The target is a JAB domain-containing protein from Sphingobium.

Target sequence: MVSPKWSGLGWPESGEHGQIWRMACLDHSWRKSTHEDATTLYFDGDFMPIGSRRFAGKEDGVSPDWSLVMGDMLVFGARFLILQHNHPSGDPSPSMSDIVVTRSLCAMLRPLRLKLIDHVIWAGDRHYSFRANGLM

Starting nanobody, numbered sequentially along the chain: QVQLQESGGGLVQPGGSLRLSCAASGSISSIDSLGWYRQPPGKQREWVATILDTGIKSYADSVKGRFAISRDNAKNTVYLQMNDLKPEDTAVYYCNARRGRAESWGQGTQVTVSS

Folding the sequences together gives this model.
């Protein structure tokens, strides 16, 4: 299988890409939640979705437990991860806390040769991709 | 290990619809990932759709907007509603389940889209 090139959520990219990532990120009924909730999506080495975990938050934030995320990656045999959460405010722009969390997770995964593919923020039908905007 | 059996395949004209069912031998409420794959004639098996235990659904680009995956935990069944079928959708369709690293496959059901 040709290694897919990450395009983000509908953003242009060169070469072959994993369209599964775009589909996985766009079809979430939880995006209508009144709280900030987060979901981790797990993918195997062939970029097939193999599991997920939901983290419930509050109106003003969600803080996933990274030890659970790392455990999930071991249990599922995952190589890749997508992090998603919603902003009930209707503004998909990342907060500083979102940026810090994303960078921290990338740094945690790197030595294990695991990869955060993207962090996507949803606000209704609008979204923000960290990878597409150069924040990872 | 859950055992899976697909049904609902058949011959259909272009533009038609079919609903595939995948019956599981045990509870699907503890399964992390349920999905549909297909193998077109002379080609490798390709992913079609997945529904995760969180309810998150994902689809291959070739079927987005035409196919819908769903699950009924009370009946231990996964469905694939296929609308606006095209000749390119002709394949053997397989149901797949994953729990952690364990994976189960059904035997497949033939779908043929031909005028």
């Amino acid at each position: 299988m040709v290694s897919p090139k990450w395009s983000g959520l509908g953003w242009p990219e060169s070469g072959e890409h994993g369209q599964i990532w775009r589909m996985a990120c766009l079809d979430h009924s939880w995006r209508k939640s009144t709280h900030e909730d987060a979901t981790t999506l797990y993918f195997d080495g062939d970029f097939m979705p193999i599991g997920s975990r939901r983290f419930a938050g509050k109106e003003d934030g969600v803080s996933p437990d990274w030890s659970l995320v790392m455990g999930d990656m071991l249990v599922f045999g995952a190589r890749f991860l997508i992090l998603q959460h919603n902003h009930p405010s209707g503004d998909p722009s990342p907060s500083m806390s979102d940026i810090v969390v994303t960078r921290s997770l990338c740094a945690m995964l790197r030595p294990l040769r695991l990869k955060l593919i993207d962090h996507v923020i949803w606000a209704g039908d609008r979204h923000y991709s960290f990878r597409a905007n150069g924040l990872m | 290990q859950v055992q899976l059996q697909e049904s609902g395949g058949g011959l259909v004209q272009p533009g038609g619809s079919l609903r595939l069912s995948c019956a599981a031998s045990g509870s699907i409420s503890s399964i992390d990932s349920l999905g549909w794959y297909r193998q077109p004639p002379g080609k490798q098996r390709e992913w079609v759709a997945t529904i995760l235990d969180t309810g998150i659904k994902s689809y291959a680009d070739s079927v987005k907007g035409r196919f819908a995956i769903s699950r009924d935990n009370a009946k231990n069944t996964v469905y694939l509603q296929m609308n606006d079928l095209k000749p390119e959708d002709t394949a053997v369709y397989y149901c797949n389940a994953r729990r952690g690293r364990a994976e189960s496959w059904g035997q497949g059901t033939q779908v043929t889209v031909s005028s």

Nothing here has been tested at the bench: every structure and every effect on binding is a computed prediction.

Q: Does p.Ile56Leu bring about stronger predicted binding than the starting nanobody has?

A: No, predicted binding weakens. The binder's Ile56, in CDR2, rests against Leu41 on a target strand, whereas the leucine candidate cannot be placed reliably. The two side chains are equal in size and both hydrophobic, so the position of the branch may matter. The starting design remains the parent, the design on which the next mutation is made.

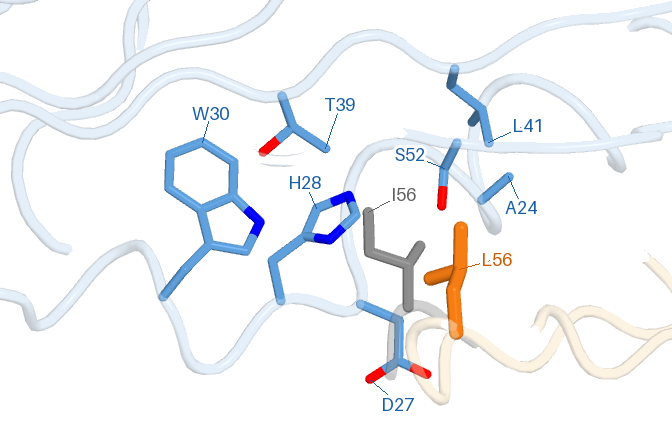
The p.Ile56Leu site near target Thr39, Leu41 and Ser52, with the old side chain gray, the new one orange and target residues blue. Each close-up shows one of several predicted models, with close polar atoms joined by dashes; only those that persist from model to model count as bonds in the text.

Q: If p.Glu103Gln were made, would you expect a stronger or a weaker binder?

A: Neither; the prediction is comparable to before. This CDR3 position makes no lasting contact with the target as either glutamate or glutamine, which probably explains why removing its charge matters so little. The parent keeps Glu103.

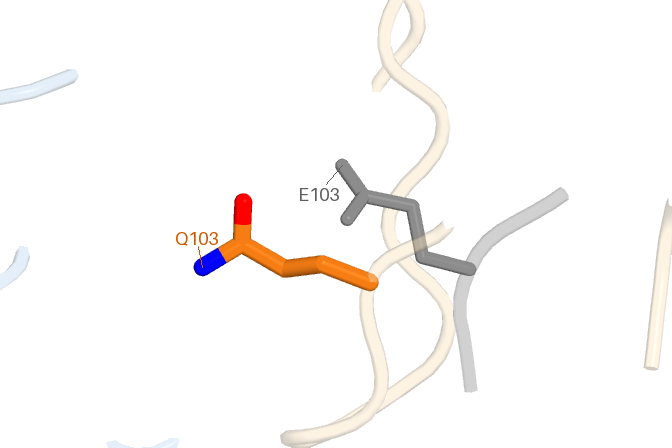
The p.Glu103Gln site, with no target residue near enough to be drawn.

Q: Can I order p.Leu52Trp + p.Tyr59Phe + p.Gly100Asp without worrying about losing binding?

A: No, binding is predicted to drop. In the parent's CDR2, Leu52 lies against target Pro49 and Gly51, while Tyr59 has no persistent contact. Gly100, in CDR3, just grazes target Val75 and Phe76. The candidate has no dependable pose and is set aside. Tryptophan might crowd the target strand, or aspartate might sit poorly beside hydrophobic residues, but the mutations cannot be judged separately.

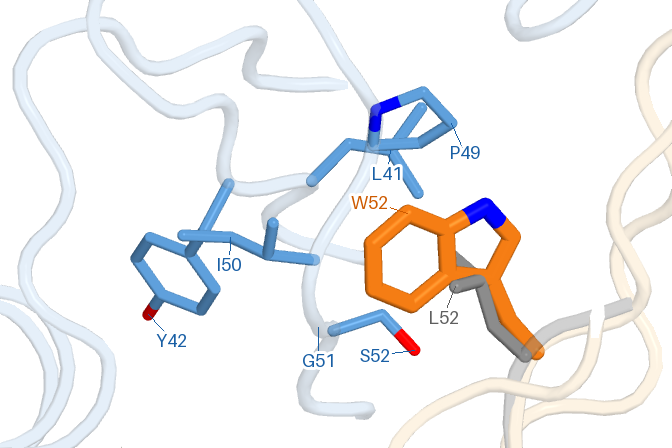
The p.Leu52Trp mutation overlaid on the parent's pose, near target Pro49, Ile50, Gly51 and Ser52.

Q: Does p.Arg101Ser strengthen predicted binding?

A: No, it weakens it. Arg101, in the binder's CDR3, hydrogen-bonds to the backbone of target Leu74 and leans on Gly77, where a helix ends. With serine, the binding position becomes uncertain. A short, neutral side chain plausibly lacks the reach or the positive charge that suits a helix end rich in carbonyl oxygens. Arg101 stays.

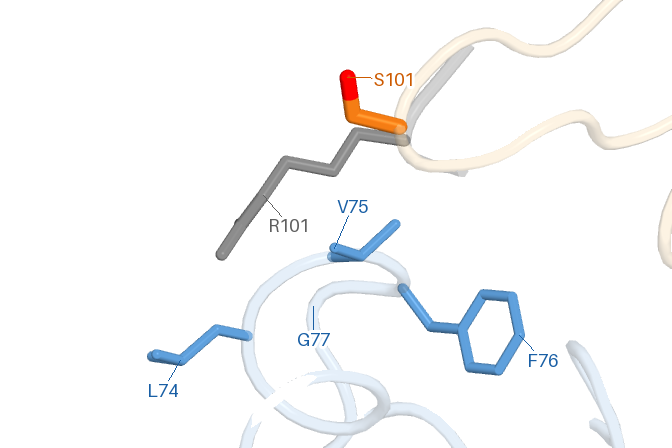
The p.Arg101Ser mutation overlaid on the parent's pose, beside target Leu74, Val75, Phe76 and Gly77.

Q: With p.Leu52Val, would you call the modelled binder stronger or weaker?

A: Weaker. The binder's Leu52 covers target Pro49 and Gly51, and no convincing pose emerges with valine. Glycine has no side chain to offer, so a partner must reach toward its backbone, and valine may be too short. The parent retains leucine.

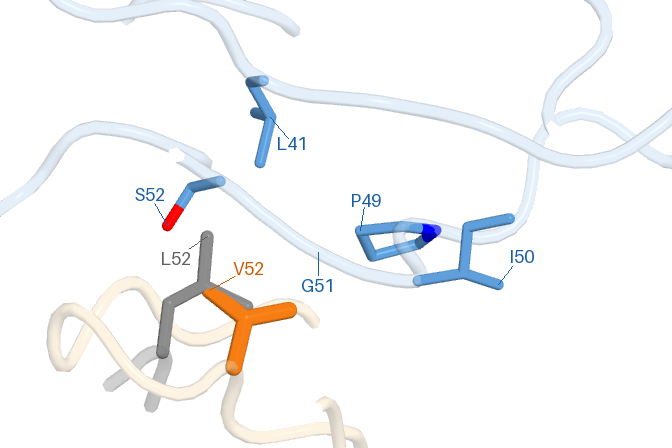
The p.Leu52Val site near target Leu41, Pro49 and Gly51.

Q: Could I order p.Ser33Gln and expect to keep binding?

A: No, predicted binding falls. Ser33, in the binder's CDR1, hydrogen-bonds to the backbone of target Pro49 and touches Ile50. Glutamine can form hydrogen bonds too, yet this candidate finds no reliable placement. So close to the target backbone, there may be no room for a longer side chain. The mutation is dropped.

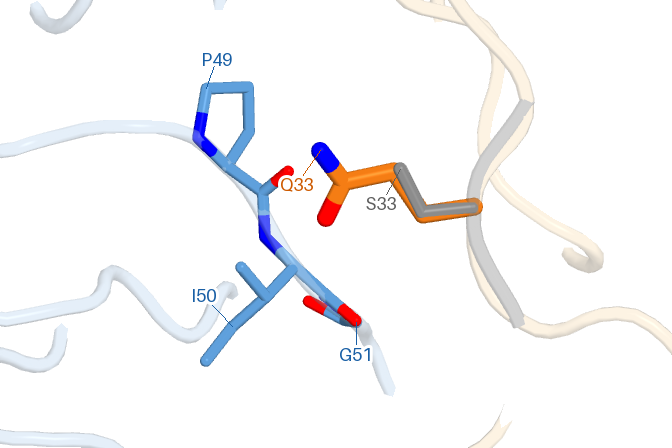
The p.Ser33Gln mutation overlaid on the parent's pose, facing target Pro49, Ile50 and Gly51.

Q: Does p.Ile56Leu + p.Ser58Leu + p.Arg101Phe give stronger computed binding than the parent?

A: No, computed binding weakens. In the parent, Ile56 meets target Leu41, Ser58 in CDR2 meets target Met23, and Arg101 bonds to the target's Leu74 backbone. The candidate's own contacts are uncertain. Phenylalanine cannot donate arginine's hydrogen bond, and p.Ile56Leu has already cost predicted binding alone, but we cannot divide the loss among these mutations. The parent stands.

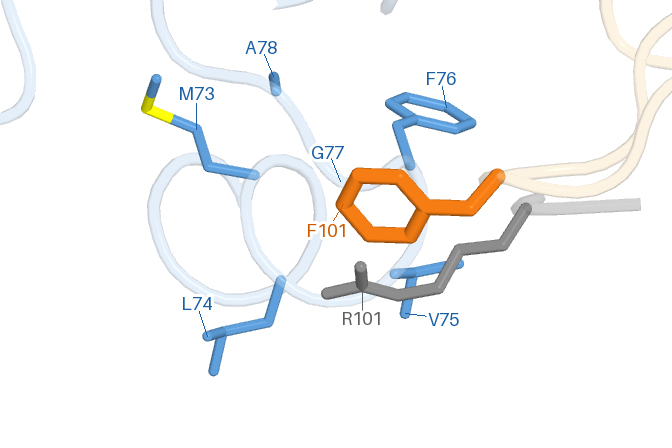
The p.Arg101Phe mutation overlaid on the parent's pose, near target Leu74, Val75, Phe76 and Gly77.

Q: Suppose we make p.Arg98Asp: is the predicted binder stronger or weaker?

A: Weaker. Arg98, in the binder's CDR3, lies along target Ile50 and hydrogen-bonds to the backbone of Phe76. The aspartate candidate settles into no trustworthy pose. Aspartate is short, cannot donate that bond and brings negative charge near target Asp44, any of which could contribute. Arg98 is kept.

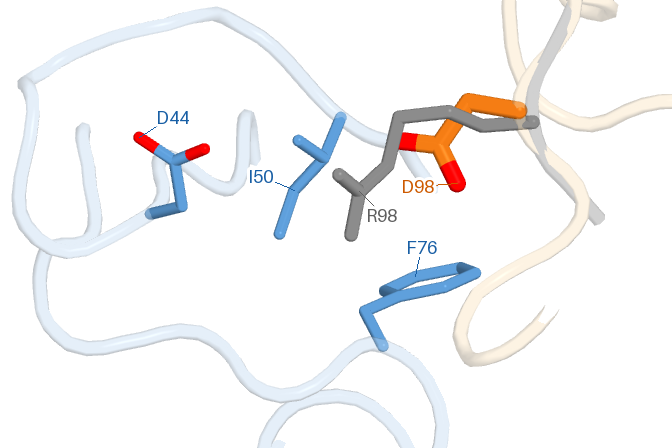
The p.Arg98Asp mutation overlaid on the parent's pose, among target Asp44, Ile50 and Phe76.

Q: Can I order p.Ile56Arg + p.Ser58Asp + p.Gly100Ala with no fear of losing binding?

A: No, binding is expected to drop. The parent's Ile56 and Ser58 face the hydrophobic target residues Leu41 and Met23, and its Gly100 brushes target Val75 and Phe76. The candidate cannot be positioned with any certainty. Charges are costly to bury against a greasy surface, a possible explanation, though alanine could also disturb CDR3. None of these mutations goes forward.

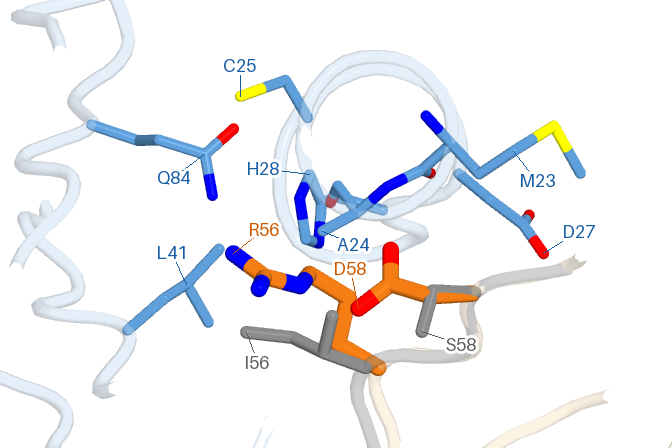
The p.Ile56Arg + p.Ser58Asp mutations overlaid on the parent's pose, near target Met23, Asp27, His28 and Leu41.

Q: Does p.Ser58Asn improve on the parent's predicted binding?

A: No, predicted binding declines. The binder's Ser58 touches Met23 on a target helix, while the asparagine candidate's placement is unresolved. An amide needs hydrogen-bond partners when it is shielded from water, and this largely nonpolar patch may not supply them. The parent is unchanged.

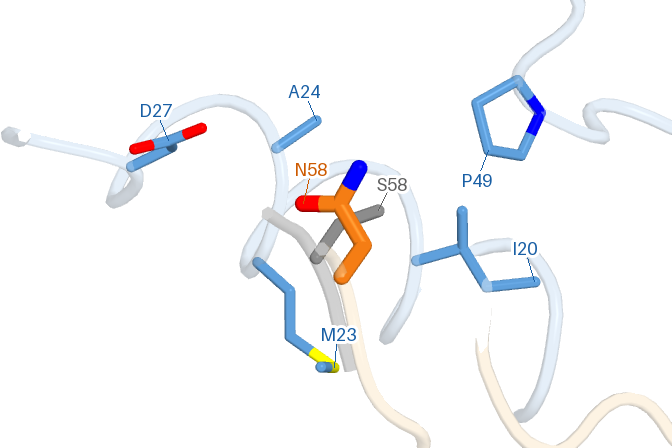
The p.Ser58Asn site near target Ile20, Met23, Ala24 and Pro49.

Q: If p.Ser33Phe were made, would the prediction be for a stronger or a weaker binder?

A: Weaker. Phenylalanine removes the hydroxyl that bonds the binder's Ser33 to the target's Pro49 backbone, and no credible pose results. A ring might seem a good match for target Ile50, but both polar glutamine and nonpolar phenylalanine fare worse here, suggesting a limit on size. This candidate is discarded.

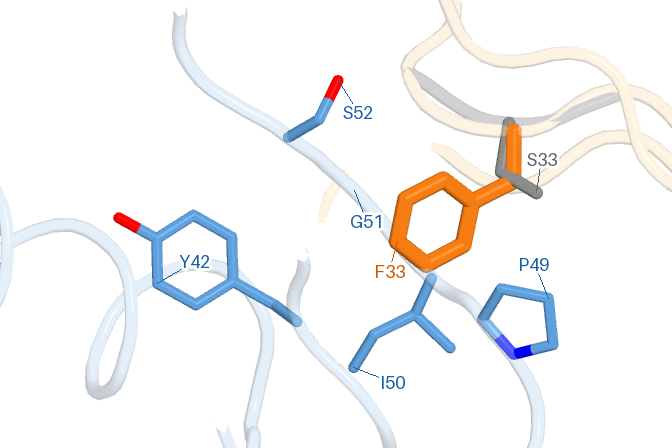
The p.Ser33Phe mutation overlaid on the parent's pose, near target Tyr42, Pro49, Ile50 and Gly51.

Q: Is p.Arg98Tyr safe to order, as far as binding goes?

A: No, predicted binding drops. The binder's Arg98 combines packing against target Ile50 with a bond to the Phe76 backbone. Tyrosine could in principle do both, but its pose remains in doubt. Together with the aspartate result, this suggests a need for arginine's flexible reach, its positive charge, or both. Arginine remains.

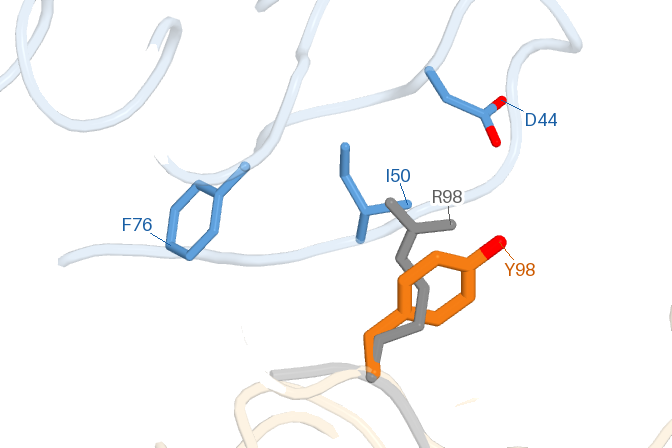
The p.Arg98Tyr mutation overlaid on the parent's pose, among target Asp44, Ile50 and Phe76.

Q: Does p.Ser58Leu bring about stronger predicted binding than the parent's?

A: Yes, far stronger. Where the binder's serine touched target Met23, leucine packs against target Pro49. The whole nanobody shifts, and its Arg98 gives up the hydrogen bond to the target's Phe76 backbone. Leucine probably buries nonpolar surface that serine is too small, and asparagine too polar, to cover well. The earlier loss with p.Ile56Leu + p.Ser58Leu + p.Arg101Phe therefore seems to involve the accompanying mutations. This candidate becomes the parent.

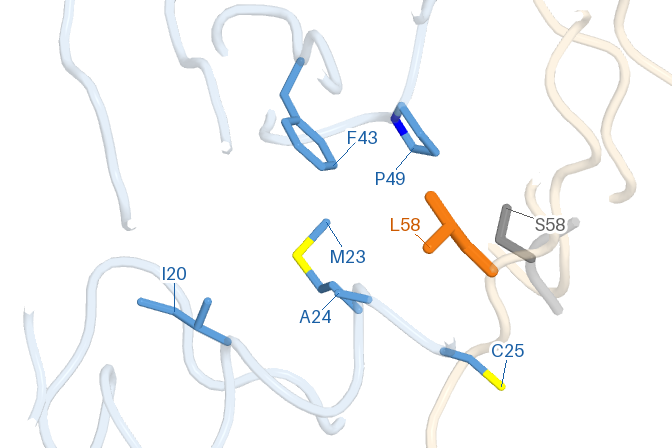
The p.Ser58Leu site among target Ile20, Met23, Phe43 and Pro49.

Q: If p.Arg101Lys were added to this parent, would you expect a stronger or a weaker binder?

A: Neither; predicted binding is about the same. The binder's arginine bonds to the backbone of target Leu74, whereas the lysine candidate has a main-chain hydrogen bond from position 101 to the backbone of target Val75. Both residues rest against target Gly77. Compared with the serine result on the earlier parent, this suggests that length or positive charge matters more than the particular bond. With no gain, Arg101 stays.

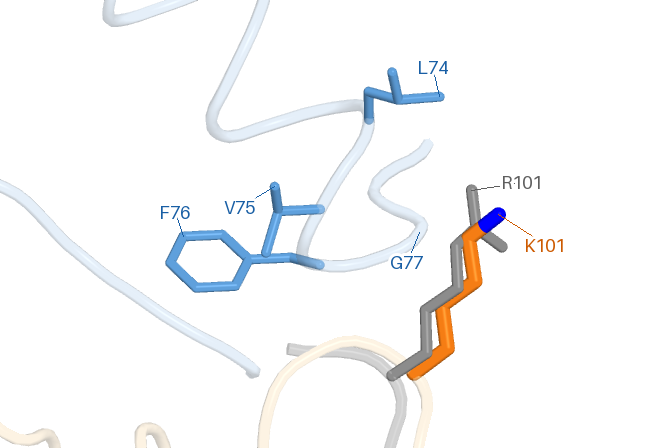
The p.Arg101Lys site beside target Leu74, Val75, Phe76 and Gly77.

Q: Can I order p.Ile31Met + p.Ser33Ala + p.Asp53Ser without worrying about losing binding?

A: Yes, binding is predicted to improve. Position 31, in CDR1, has no stable target contact before or after, and position 53, in CDR2, only skims target Ser52 either way. Ala33 keeps the contact with target Ile50 but loses the hydrogen bond to Pro49, consistent with smallness mattering more than the hydroxyl. Meanwhile, the binder's Arg98 regains its bond to the target's Phe76 backbone and loses a salt bridge that the parent makes with target Asp44. These contacts do not clearly explain the gain, and no single mutation can be credited. All are carried forward.

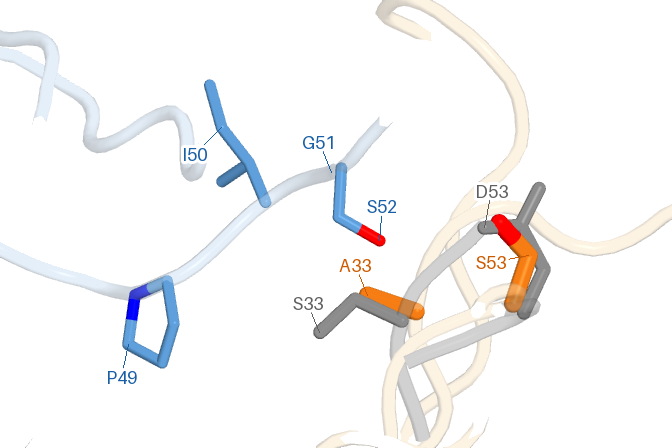
The p.Ser33Ala + p.Asp53Ser sites along target Pro49, Ile50, Gly51 and Ser52.

The best design overall carries p.Ile31Met + p.Ser33Ala + p.Asp53Ser + p.Ser58Leu. It is predicted to bind far better than the starting nanobody, with a confidently modelled interface.

Final sequence: QVQLQESGGGLVQPGGSLRLSCAASGSISSMDALGWYRQPPGKQREWVATILSTGIKLYADSVKGRFAISRDNAKNTVYLQMNDLKPEDTAVYYCNARRGRAESWGQGTQVTVSS

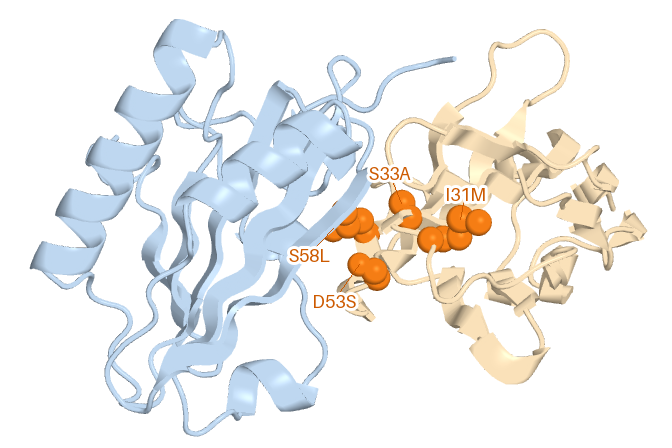
The final complex, with the target pale blue, the binder pale orange and the side chains that differ from the start as orange spheres.

What, then, does this target want from a binder? The predictions favor hydrophobic cover over the target's Met48 to Ser52 stretch and the adjacent strand. The binder's Leu58, the only mutation shown to help by itself, packs against target Phe43 and Pro49 in the final model. Binder Ile56 covers target Thr39 and Leu41, while binder Leu52 covers target Gly51 and Ser52. Shape seems to count at both positions, since even conservative swaps lower predicted binding. Position 33 appears to need a small residue, alanine or serine, against target Ile50.

At the target's helix end, the predictions favor long, positive side chains: Arg98 bonding to the backbone of target Phe76, and arginine or lysine at 101 near target Leu74 and Val75.

Other modelled contacts are never varied, so their preferences are unknown. The binder's Asp32 meets target Phe76, its Thr50 meets target Pro49, and its Thr54 hydrogen-bonds to target Ser52. Framework residues Tyr37, Arg45, Trp47 and Trp105 together engage the target's N-terminus, Met48 and Pro49.

The predictions argue against bulk at binder position 33, valine at 52, leucine at 56, asparagine at 58, aspartate or tyrosine at 98, and serine at 101. Tryptophan at 52, charges at 56 and 58, and phenylalanine at 101 are also suspect, though they appear only in combinations.